# A minibinder against an archaeal KaiC domain-containing protein

Target sequence: MRDYWRHSTANSIKRVKTWISGFDSLVDGGIPRPSFVILTGHPGTGKSTFGIQFLLNGIKNGDEVGVYVSLLESKEVFERNMSSSYGLDLKTPMEQGKLKFLEFAPLSSSASSDMFSQIVKVVLDAGAKRLVIDSLNALFSDMPISEQRRVLEIVVNNMIKEAQCTVIGILEQSIGREGIGFGIEEFVADGLVVFESYVDGLEVKRRAVIRKMRGSMHSSRYQGILFKTAEGLSFFPLAE

Starting binder sequence: DAEEIILAFSQMDLGSAVHVFILLLIMARQAKDPRERAALEALLDAFERRINDFFRRHRRRRRRRRRR

All structures and outcomes here were computed rather than measured, by predicting each complex and assessing its interface.

## Helix 2 beside the target's E147

The first variant made the substitution L25V in the starting design, which served as the template. In the binder's helix 2, L25 lay against the target's E147 and R150. The variant came out behind in the prediction and was set aside. It could not be placed reliably on the target, so its contacts are unknown. Valine is shorter and less suited to a helix than leucine, and either difference may have mattered.

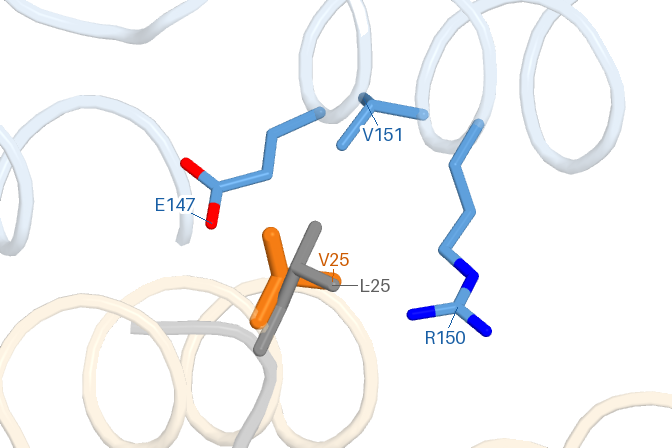
L25V beside the target's E147, R150 and V151, with the old side chain gray, the new one orange and target residues blue. In every panel, a dashed line is a polar contact in that particular model; a bond that most other predictions lack is treated as absent in the text.

One turn along came R29K. The binder's R29 rested on the target's P144 and formed a salt bridge with E147. The prediction put this variant behind too, with no dependable binding mode. Lysine keeps the charge, so arginine's reach or its broad hydrogen-bonding tip probably counted as well.

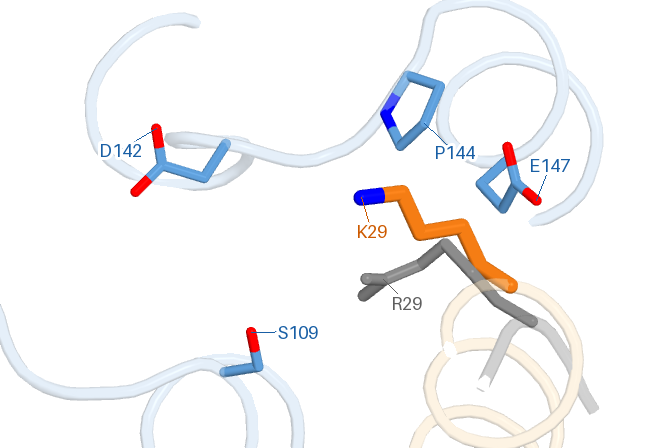
R29K near the target's D142, P144 and E147.

## Helix 3 along the target's I154 and L124

In helix 3, I51D replaced a binder isoleucine that touched the target's I154. It fell behind the template, and its position on the target was uncertain. A short, charged aspartate was probably a poor partner for that hydrophobic side chain.

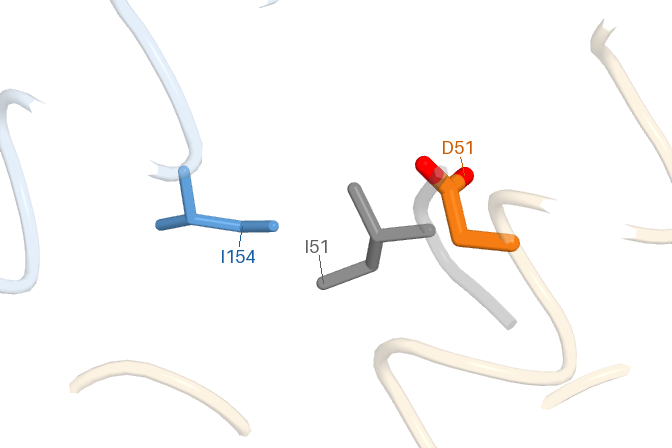
I51D near the target's I154, with the variant laid onto the earlier design's pose.

F55L altered a binder ring that sat among the target's V120, L124, N158, M159 and E162. Again the template stayed ahead, and the prediction settled on no clear arrangement. Leucine is still hydrophobic, but it may not have matched this broad patch as the flat ring did.

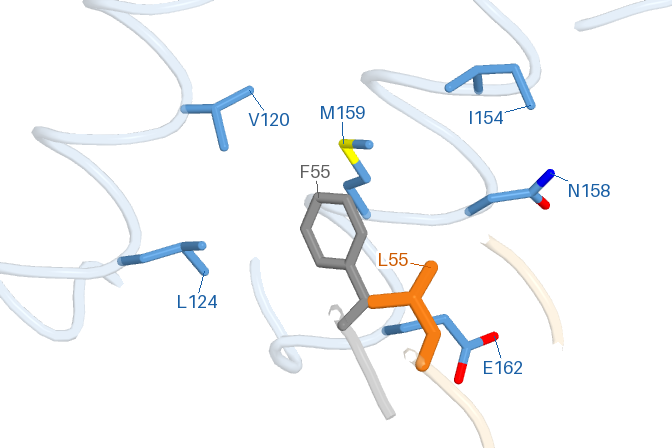
F55L among the target's V120, L124, N158, M159 and E162.

H58W changed a binder histidine that leaned on the target's L124. This variant came out ahead in the prediction and became the template. W58 kept L124 and also reached the target's A163, which suggests that the larger ring covered more nonpolar surface.

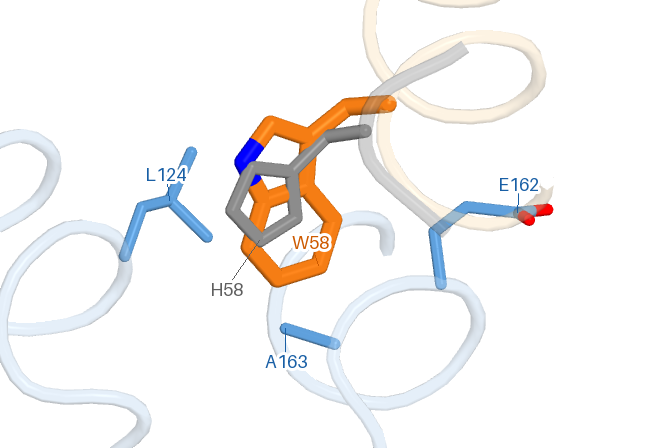
H58W beside the target's L124, E162 and A163.

## Helix 2 and the polar contacts

H19G, F21I, L25F and R29E arrived together. The binder's H19 touched the target's D114 and hydrogen-bonded to S113, F21 lay against R150 and I154, L25 met E147 and R150, and R29 touched P144 and paired with E147. The combination landed far behind, without a trustworthy placement. A glutamate facing E147 could repel it, and glycine can loosen a helix, but no substitution could be blamed alone.

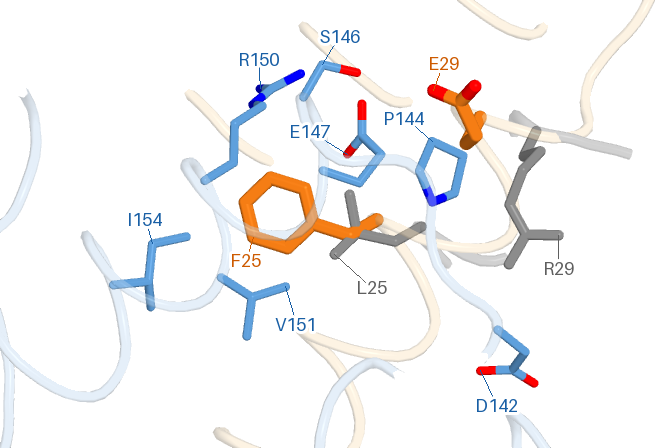
L25F and R29E near the target's P144, E147, R150 and I154.

L24T involved a binder residue with no lasting contact with the target. The prediction placed it ahead, and it was carried forward. T24 made no steady contact either, while the binder's L25 lost touch with E147, and E48 stopped lying against R150 but kept its salt bridge. The contacts do not explain the gain.

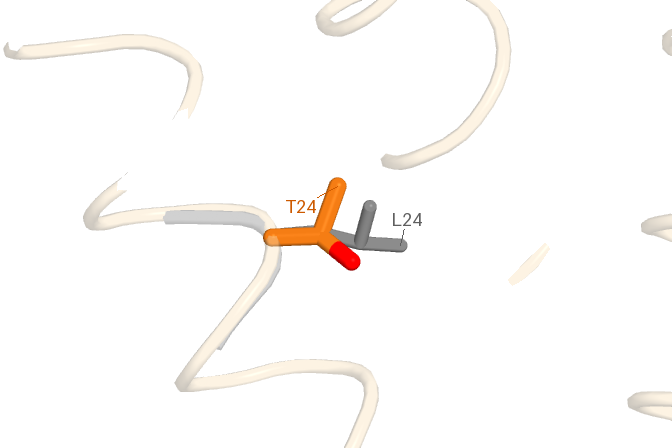
L24T, with no target residue close enough to be drawn.

The next variant combined I26M, E48I, F55M and R59W. The binder's I26 only grazed the target's E147, E48 paired with R150 and touched I154, F55 met L124, N158, M159 and E162, and R59 paired with E162. It trailed the template by a wide margin and could not be docked with confidence. Removing the salt-bridging side chains along with the phenylalanine ring was a plausible cause, though their shares were unknown.

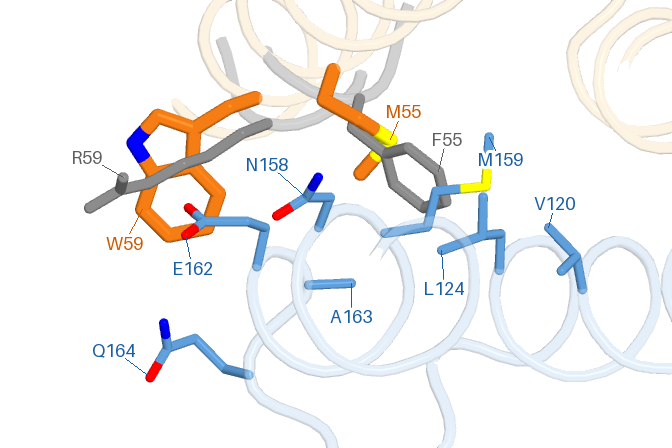
F55M and R59W near the target's L124, N158, M159 and E162.

G15P sat near the start of helix 2, where the binder's G15 made a backbone hydrogen bond to the target's S117. The variant moved ahead in the prediction and took over as the template. P15 kept that bond and added contact with the target's K121, while the binder's E48 settled against R150 again. Proline is often tolerated in a helix's first turn, where it may have stiffened the backbone as well as adding surface.

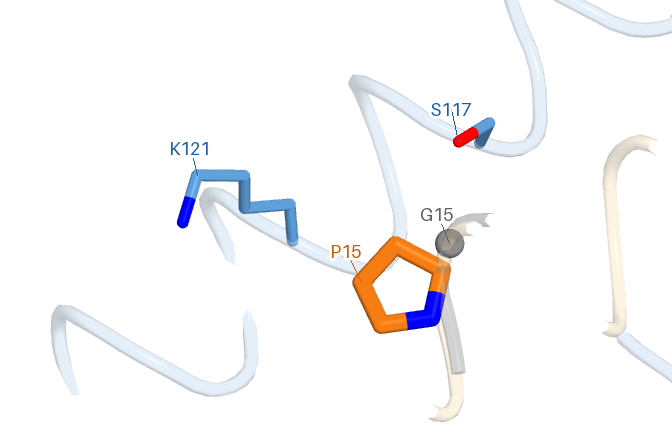
G15P beside the target's S117 and K121.

H19E, E41Q, L44I and R67L followed as a group. The binder's H19 still engaged the target's S113 and D114, E41 formed a salt bridge with R150, L44 lay against R150, and R67 had no steady partner. This variant came out far behind. E19 lost the hydrogen bond to S113 and put a negative charge near D114, Q41 and I44 only brushed R150, and L67 stayed free of the target. The binder's L25 and E48 also lost their snug fit against R150, and L14 left V120. Repulsion at D114 and a looser hold on R150 may both have contributed.

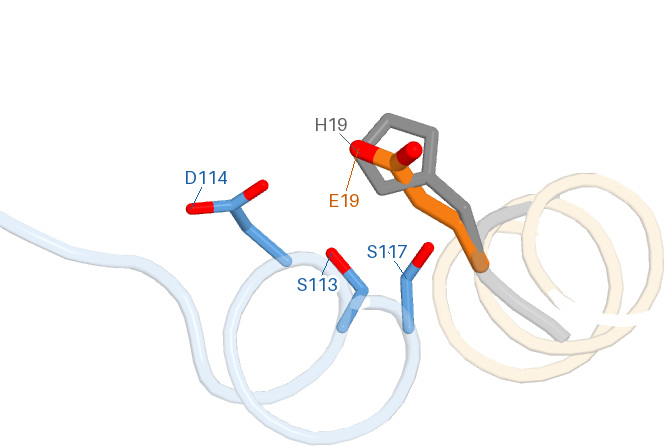
H19E near the target's S113, D114 and S117.

## Both helices around the target's I154

Another variant carried F21Y, L23A, M27A and F54G. The binder's F21 touched the target's I154 and L23 touched S110 and S113, whereas M27 and F54 had no regular contact. It came out ahead in the prediction, and all four substitutions entered the template. Y21 kept I154, A23 just skimmed S113, and A27 and G54 stayed clear. The binder's L25 regained E147, but L14 left V120, H19 lost its hydrogen bond to S113, and E48 again lay less closely on R150. These contacts offer no clear reason for the gain, and no single substitution can take the credit.

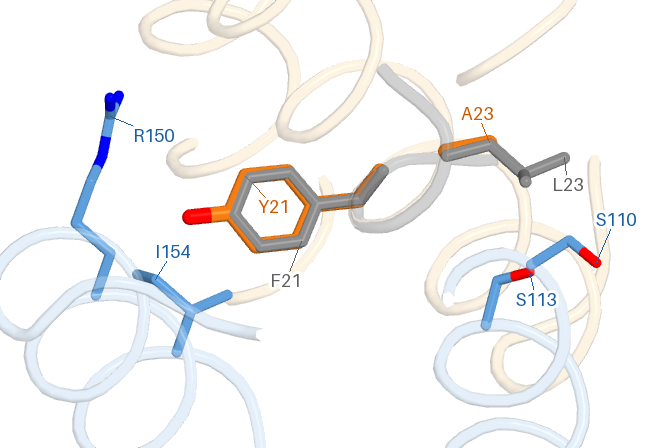
F21Y and L23A near the target's S110, S113, R150 and I154.

I51V removed a carbon from the binder's isoleucine beside the target's I154. The prediction left it far behind. V51 still touched I154 and added M159, and the binder's P15 gained V120 while V18 gained S117 and M159. However, F55 lost L124, and W58 lost both L124 and A163. Since aspartate had also fallen behind here, isoleucine's nonpolar bulk may have helped position helix 3 so that its rings reached their partners.

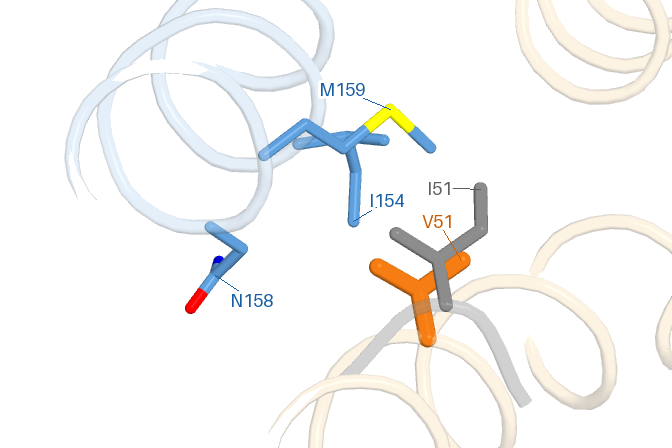
I51V near the target's I154, N158 and M159, with the old binder laid onto the new pose.

R56K exchanged a binder arginine that had only glancing contact with the target's E162. The variant came out about level, and the template was kept. K56 was just as marginal, consistent with a peripheral position that accepted either positive side chain.

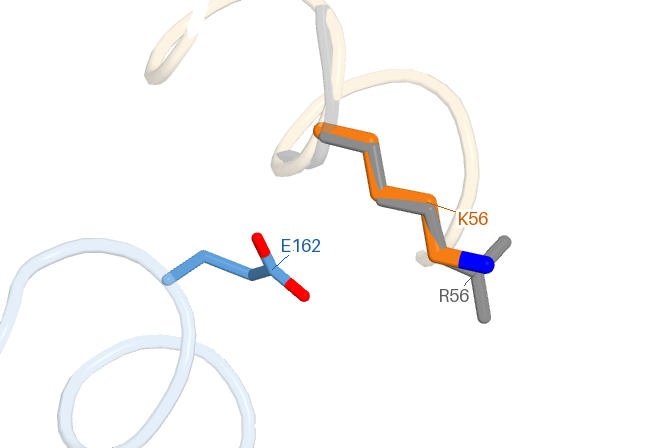
R56K near the target's E162.

## The target's R150, L124 and E162

L14F, D45E, E48D and W58F were made together. The binder's L14 and W58 touched the target's L124, with W58 also on A163. D45 and E48 formed salt bridges with R150, and E48 also touched I154. The variant fell far behind in the prediction. F14 kept L124, but E45 lost R150, D48 kept its salt bridge without I154, and F58 merely brushed E162. The binder's H19 recovered its bond to S113, while N52 lost its hydrogen bond to N158 and F55 left L124. These conservative swaps probably hurt by changing reach and size, although their effects could not be separated.

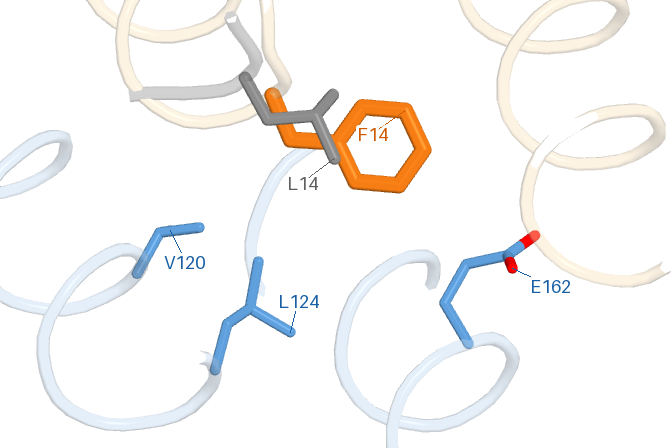
L14F near the target's V120, L124 and E162.

Y21F, L44A, E48D and F55Y formed another set. The binder's Y21 touched the target's I154, L44 lay against R150, E48 engaged both, and F55 occupied its patch by L124 and M159. The template stayed far ahead. In the variant, the binder shifted on the target, and Y55 left that patch to touch K161 and hydrogen-bond with N157. F21 met R150, V151 and I154, A44 made a backbone hydrogen bond to R150, and D48 kept only its salt bridge. The binder's L14 gained V120, N158 and E162, but V18 lost V120 and V155, and L25 lost R150. The new contacts apparently did not make up for the displaced hydrophobic ones, and the shift could not be traced to one substitution.

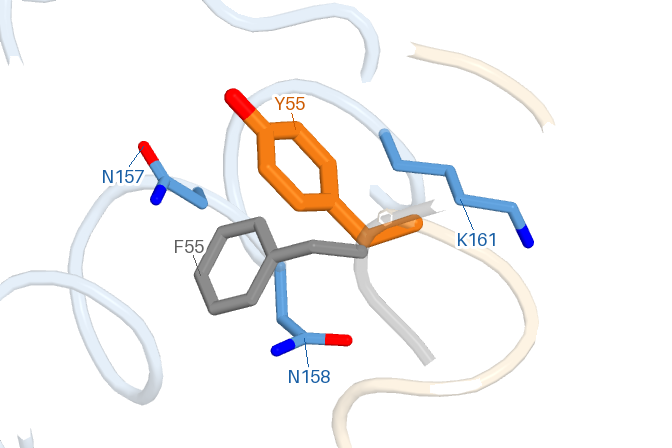
F55Y near the target's N157, N158 and K161, with the old binder laid onto the new pose.

R59Y replaced the binder arginine that lay against the target's E162 and formed a salt bridge with it. It came out behind and was not kept. Y59 touched E162 and Q164, and the binder's Y21 gained a hydrogen bond to R150, but the salt bridge was gone. An uncharged ring was probably a poorer match for glutamate.

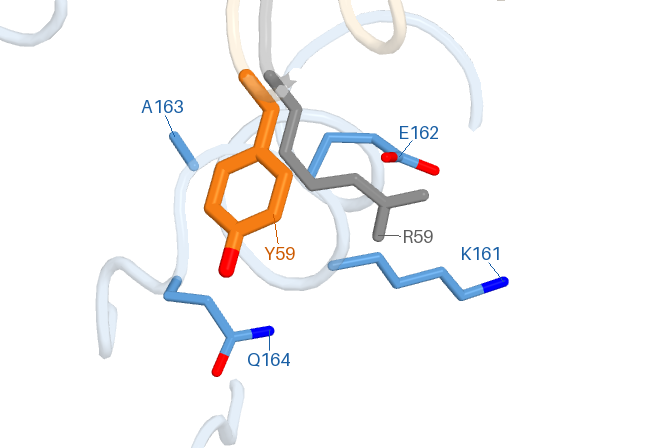
R59Y near the target's K161, E162, A163 and Q164.

## What this target wants

The best design carried G15P, F21Y, L23A, L24T, M27A, F54G and H58W. It came out far ahead of the starting design, with a confidently predicted interface.

Final binder sequence: DAEEIILAFSQMDLPSAVHVYIATLIAARQAKDPRERAALEALLDAFERRINDGFRRWRRRRRRRRRR

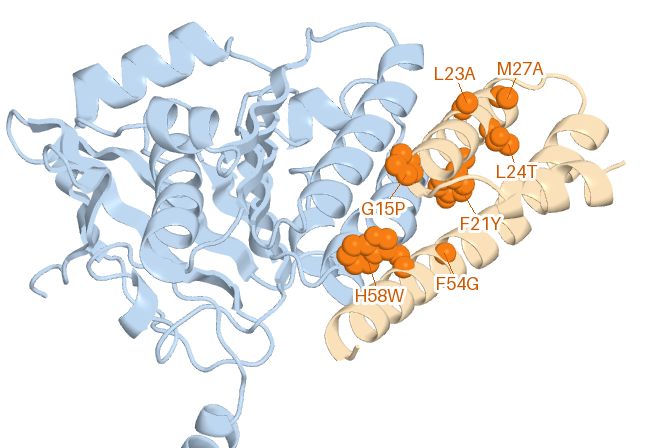
The final complex, with the target pale blue, the binder pale orange and side chains that differ from the start as orange spheres.

The predictions favored a hydrophobic center with well-fitted side chains. On helix 2, the binder's V18 and I22, never varied, covered the target's F116, V120, V151 and V155. Proline suited position 15, beside the target's S117 and K121, and leucine suited position 25, beside E147 and R150. On helix 3, the preferred residues were isoleucine at 51 against the target's I154, phenylalanine at 55 against L124 and M159, and tryptophan at 58 across L124 and A163.

Around that center, the predictions favored complementary charges: binder arginines at 29 and 59 for the target's E147 and E162, and the acidic E41, D45 and E48 around its R150. The binder's H19 and N52 supplied hydrogen bonds to D114 and N158.

They disfavored smaller side chains at binder positions 25, 51 and 55, lysine at 29 and tyrosine at 59. Acids facing the target's D114 or E147, and changes to the acids around R150, also looked unfavorable, though only within combined substitutions. Keeping a residue's chemical class was often not enough in these predictions, where length and shape mattered too.